Q: What surface does this nanobody cover on its target, a VRR-NUC domain-containing protein from Oxalobacteraceae?

Target: MKRHDCMPPPKEHEIQATFIYWVRLAEKTDWRLRLLFAVPNAGKRTRAEAAWMLAEGLRAGVPDIMLPFPSGPFVGLAIEFKRPGETTSEKQDDYITLLVDAGWLVVICTDSEAAVRTVQDYLRQEK

Starting nanobody: QVQLVESGGGVVQTGDSLMLSCTVSGHSVSRLVVGWFRQTPRKQREFVAAITNLGDETIYGNSVKGRFTVSRDNAKNMVYLRMNSLKPEDTAVYFCAVSYVVTDDLDDPKNYNYWGQGTQVTVSS

The two are predicted to dock like this:
Amino acid sequence: MKRHDCMPPPKEHEIQATFIYWVRLAEKTDWRLRLLFAVPNAGKRTRAEAAWMLAEGLRAGVPDIMLPFPSGPFVGLAIEFKRPGETTSEKQDDYITLLVDAGWLVVICTDSEAAVRTVQDYLRQEK
Amino acid sequence: QVQLVESGGGVVQTGDSLMLSCTVSGHSVSRLVVGWFRQTPRKQREFVAAITNLGDETIYGNSVKGRFTVSRDNAKNMVYLRMNSLKPEDTAVYFCAVSYVVTDDLDDPKNYNYWGQGTQVTVSS
Repeated sequence: MKRHDCMPPPKEHEIQATFIYWVRLAEKTDWRLRLLFAVPNAGKRTRAEAAWMLAEGLRAGVPDIMLPFPSGPFVGLAIEFKRPGETTSEKQDDYITLLVDAGWLVVICTDSEAAVRTVQDYLRQEK
Repeated sequence: QVQLVESGGGVVQTGDSLMLSCTVSGHSVSRLVVGWFRQTPRKQREFVAAITNLGDETIYGNSVKGRFTVSRDNAKNMVYLRMNSLKPEDTAVYFCAVSYVVTDDLDDPKNYNYWGQGTQVTVSS
């Protein structure tokens, strides 16, 4: 269903879920998309749970979506979802810098259609 | 450390063409989004154009669309802004800027990590 012209902007997790729905359909005909995964950056946690996740290697600032498949001049694609008008945090900027230096393309998307287009454009690049 | 140096500014007449250059050092321009902005004393910094690192997609501000062209030369690590059909309203200090990320909001200066010092373009009537 197409969204209505006057609908309020969806929450970040709704944008991501809609995008993932598309990915699950598209991966049936494009095996490269089966490599795409989400990083569990969101959700309420107790202080103990947060500490435990950090101890197990969770890292602040990692983008929401990772696609570790090379295309064009890049070794992988990362997508960060943001509501319109929001900017990246300092921790996100720090990690994004490392990804870019390592050869990743990083894209910030404010709606699921932009994310779909990003993946399609990424995978169409010449080697 | 990324550094940006604009060049090619000057005084020209209405209707003339001018090409600005942005030399990038400290990082490969092929992996960056490059934007052009301009500033007059009485107004906020205005988005002019950008070229992305995904498929070399270009985006233009409404006031320059059809007259200006942004392009990239990865071998020289440079970005260009070709300005045609210049008008007195195009008079400004022009800045190049780079971003590590592609966003829908490339017209927002806050999304750019590094900025050049600017080059003056003056269009006489």

A: It covers the target's strand from L105 to C109, the flanking helices bearing I96, V100 and Y122, and loop residues including F74 and T110. The binder's CDR3 pairs with that strand, backbone to backbone. Numbering is sequential along each chain, not an antibody scheme. All structures and outcomes here are computed rather than measured.

Q: Does the binder hold on more tightly with H27N in CDR1 and V102I in CDR3?

A: Yes, it is predicted to, and this candidate becomes the template. N27 keeps the histidine's hydrogen bond to target D101. I102, like valine, bonds to the backbone of target V106 and I108 and rests on V107. Binder R31 loses its bond to target P73's backbone. These contacts don't explain the gain, and neither mutation can be credited alone.

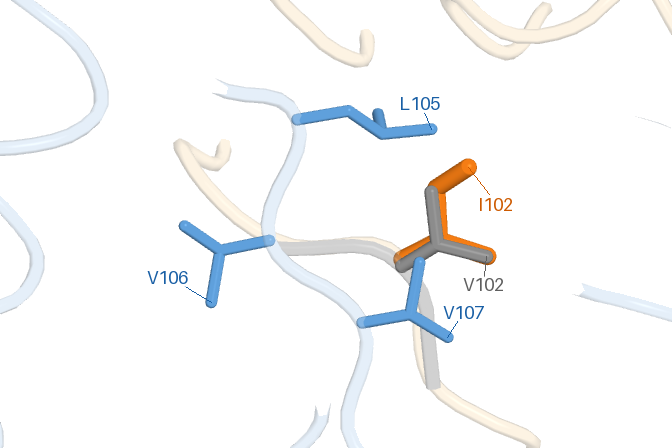
V102I near target L105, V106 and V107, with the old side chain gray, the new one orange and target residues blue. Only one of the repeated predictions is pictured each time, with dashes for its possible hydrogen bonds; a bond that most other predictions lack is treated as absent in the text.

Q: Is L54N, in CDR2, going to bind worse?

A: Yes, far worse in the prediction, with no reliable pose. Leucine lies against target L105, D121 and Q125. A small polar amide probably cannot replace that greasy cover.

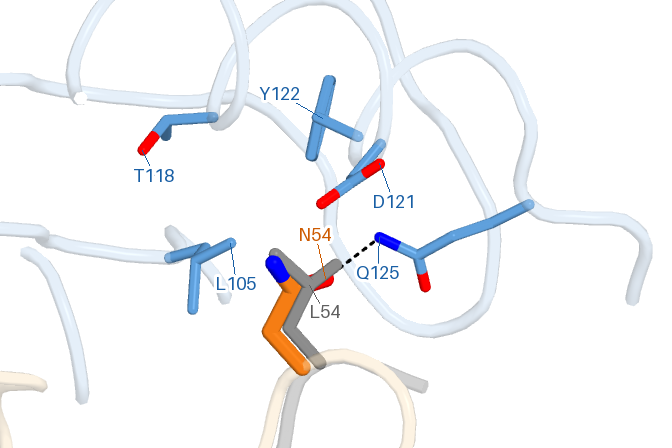
L54N with target L105, T118, D121, Y122 and Q125.

Q: Is N53K in CDR2 with Y100G in CDR3 positive, negative or null for affinity?

A: Strongly negative, most likely; the model cannot place the binder with confidence. In the template, N53 touches target F74, and Y100 covers target T97 and V100. Adding a charge or stripping away the ring could each be responsible.

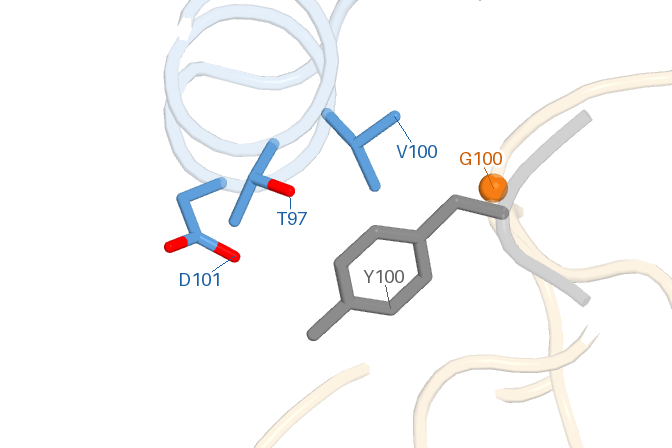
Y100G with target T97, V100 and D101.

Q: Compared with the template, does R31K in CDR1 with L54F improve binding?

A: No, predicted binding is on a par, so the template stays. Lysine keeps the hydrogen bond that arginine now makes to target D101's backbone. Phenylalanine adds target Y122 to leucine's contacts, while binder N53 leaves target F74. Gains and losses may cancel.

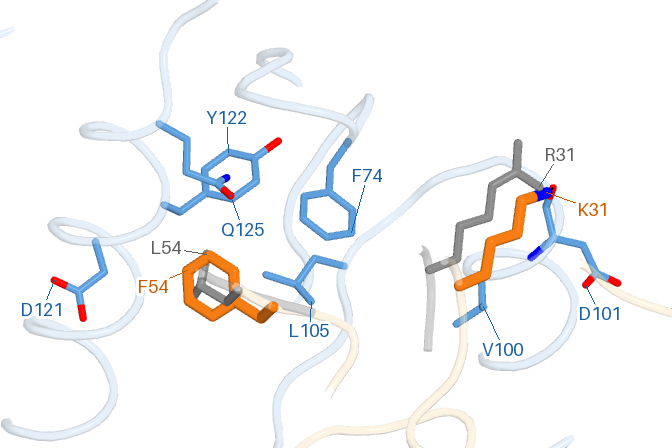
L54F and R31K with target F74, V100, D101, L105, D121, Y122 and Q125.

Q: Does N27Y with Y100M weaken or strengthen the association?

A: Neither, as modelled, and the pair is not kept. Y27 preserves the bond to target D101 and adds packing there and on target V100. M100 keeps target T97 but loses V100, and binder N53 again leaves F74. One tyrosine may be making up for the other.

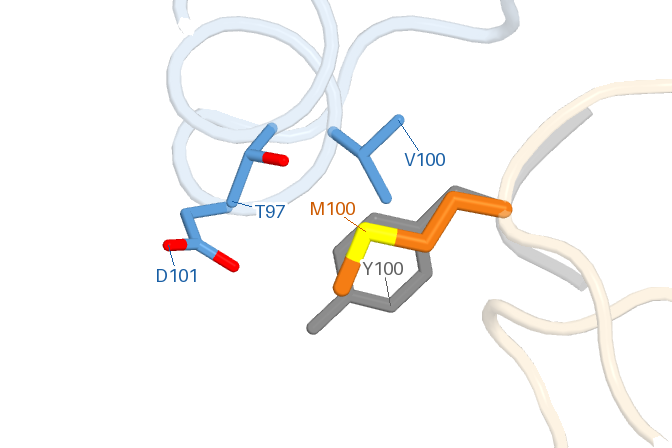
Y100M with target T97, V100 and D101.

Q: Is S30K in CDR1 with I102R an improvement?

A: No, a predicted regression. Serine only grazes target F74, whereas lysine leans on P73. R102 retains the strand pairing and the contact with target V107. Binder R31 gains target F74, but N27 loses its bond to D101. That loss, or a charge beside the hydrophobic strand, could be the cost.

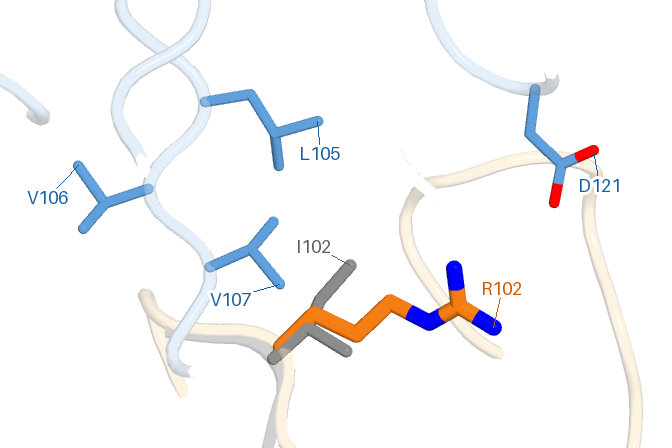
I102R with target L105, V106, V107 and D121.

Q: Does N53F bind more tightly than the template?

A: No, binding is predicted to be much weaker, and no convincing pose emerges. Asparagine sits against target F74. Two aromatic rings can pack well together, but there may be no room for a second here.

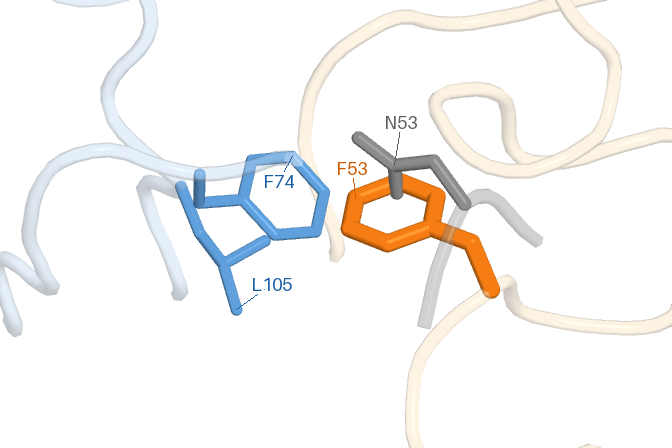
N53F with target F74 and L105.

Q: Will V101A, in CDR3, bind worse?

A: No, better by the prediction, and it becomes the template. Valine touches target I96 and V106; alanine touches V106 and I108. Binder D104 also gains a hydrogen bond to target T110's backbone. The smaller side chain may let the loop settle closer to the strand.

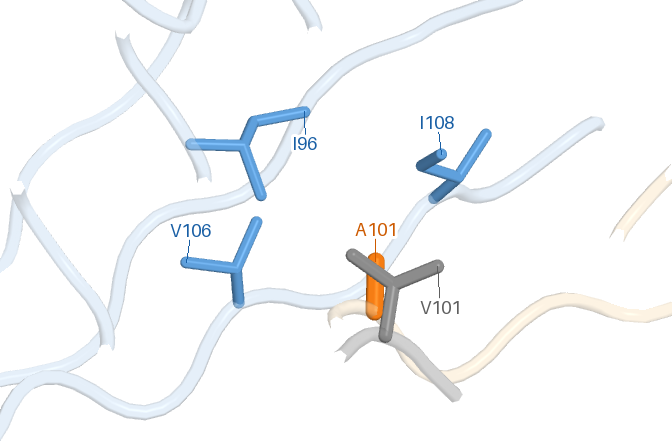
V101A with target I96, V106 and I108.

Q: How does R31K alone rate for affinity?

A: Null, most likely, so arginine stays. Both residues pack on target V100 and bond to D101's backbone. Either long, positively charged side chain seems to serve.

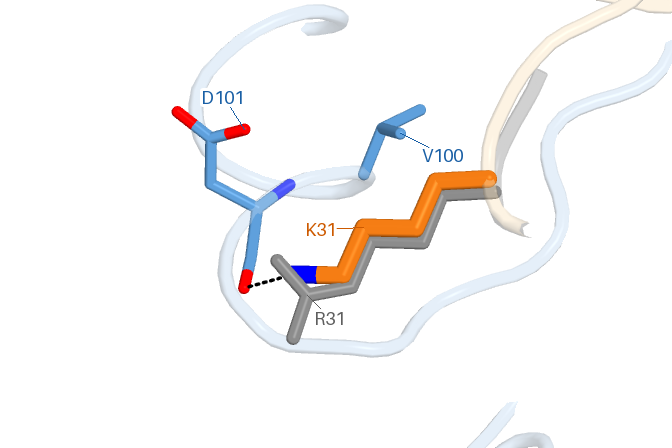
R31K with target V100 and D101.

Q: Does Y100V improve on the template?

A: No, predicted binding declines. Tyrosine spans target T97 and V100, while valine touches only I96. A short, branched side chain probably cannot reach across this helix face.

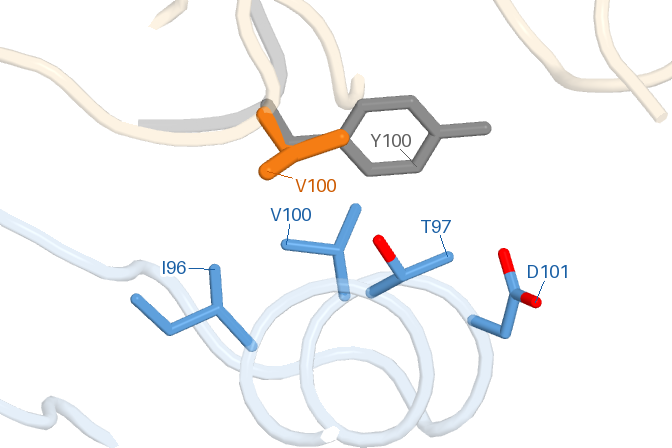
Y100V with target I96, T97, V100 and D101.

Q: Does R31T weaken or strengthen the association?

A: It weakens it greatly in the model. Arginine's packing on target V100 dwindles to a glancing touch, and the bond to D101's backbone disappears. Since lysine is tolerated, threonine probably lacks the reach, and perhaps the charge.

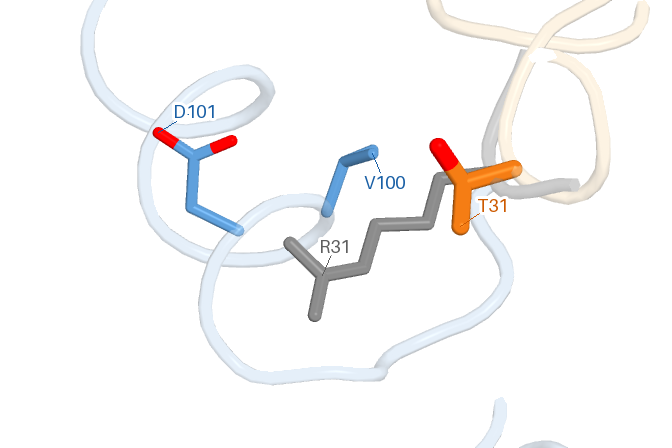
R31T with target V100 and D101.

Q: Does L54V represent an improvement?

A: No, a large predicted regression. Valine keeps target L105 and picks up F74 but gives up Q125, and binder D104 loses its bond to target T110's backbone. Being hydrophobic is apparently not enough; this position seems to need length too.

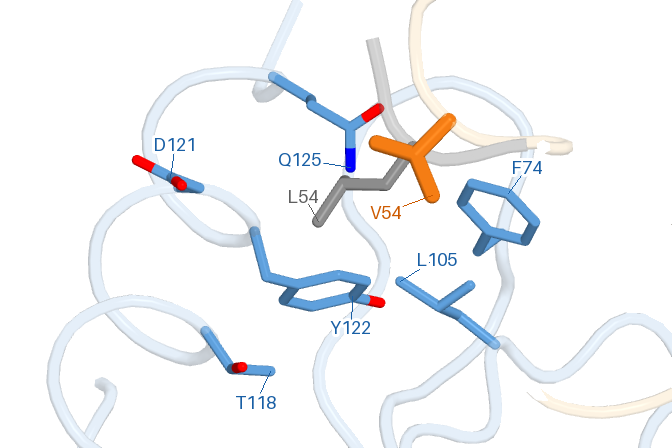
L54V with target F74, L105, T118, D121, Y122 and Q125.

Q: Does T103P, in CDR3, give tighter binding?

A: Yes, tighter as computed, and it becomes the template. Threonine packs on target I108, which proline merely brushes. Binder I102 gains target L105, while D104 loses its bonds to target T110 but also moves away from the like-charged D111. Reduced repulsion or a stiffer loop might help, though the contacts give no clear answer.

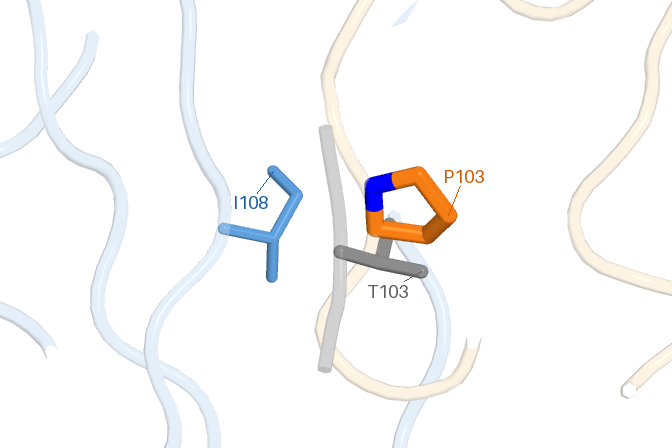
T103P with target I108.

Q: Is L54F on its own going to bind worse?

A: No, it is expected to bind better, and it is carried forward. The ring keeps leucine's contacts with target L105, D121 and Q125 and adds the aromatic F74 and Y122, probably filling the patch more completely. Its earlier tie comes with R31K on a different template, so the benefit may depend on context.

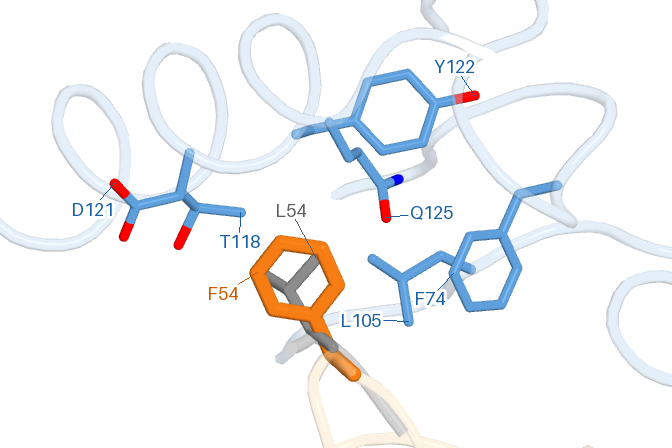
L54F with target F74, L105, T118, D121, Y122 and Q125.

Q: Is A101Q positive, negative or null for affinity?

A: Strongly negative, most likely, so alanine stays. Glutamine retains contact with target I96, V106 and I108 and even adds a hydrogen bond to T88. Crowding a long polar group into this hydrophobic spot presumably costs more than the bond repays.

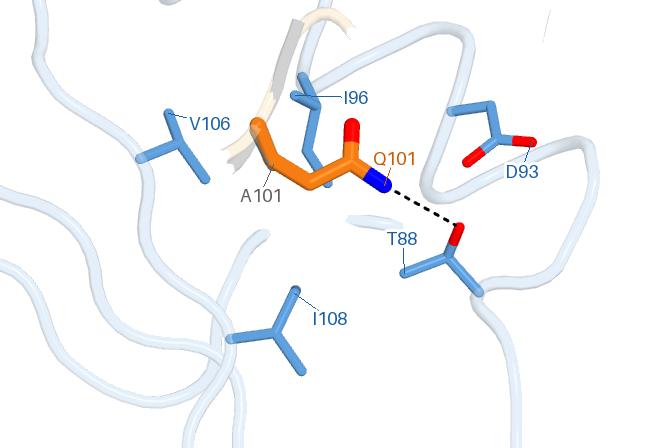
A101Q with target T88, D93, I96, V106 and I108.

Q: Which design is best overall?

A: The one carrying H27N, L54F, V101A, V102I and T103P. It is predicted to bind far better than the start, with a confidently modelled interface.

Final nanobody: QVQLVESGGGVVQTGDSLMLSCTVSGNSVSRLVVGWFRQTPRKQREFVAAITNFGDETIYGNSVKGRFTVSRDNAKNMVYLRMNSLKPEDTAVYFCAVSYAIPDDLDDPKNYNYWGQGTQVTVSS

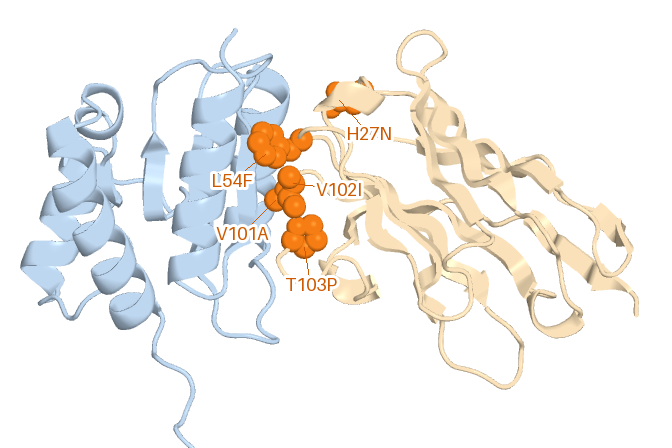
The whole final complex, with the target pale blue, the binder pale orange and side chains that differ from the start as orange spheres.

Q: What does this target want from a binder?

A: The predictions favor a CDR3 paired with the target's strand, with isoleucine at binder 102 bonding to the backbone of V106 and I108 and packing on L105 and V107. They favor a small alanine at binder 101, facing target I96, V106 and I108, and proline at 103. Binder D104 bonds to target I108 and T110 in the final model, though it is again close to D111.

On either side, they favor phenylalanine at binder 54, among target F74, L105 and Y122, and tyrosine at binder 100, over target T97 and V100. Binder 31 does well with arginine or lysine, and 27 with a hydrogen-bonding partner for target D101.

They argue against short side chains at binder 31, 54 and 100, a bulky ring at 53, and a long polar residue at 101, even one that adds a hydrogen bond.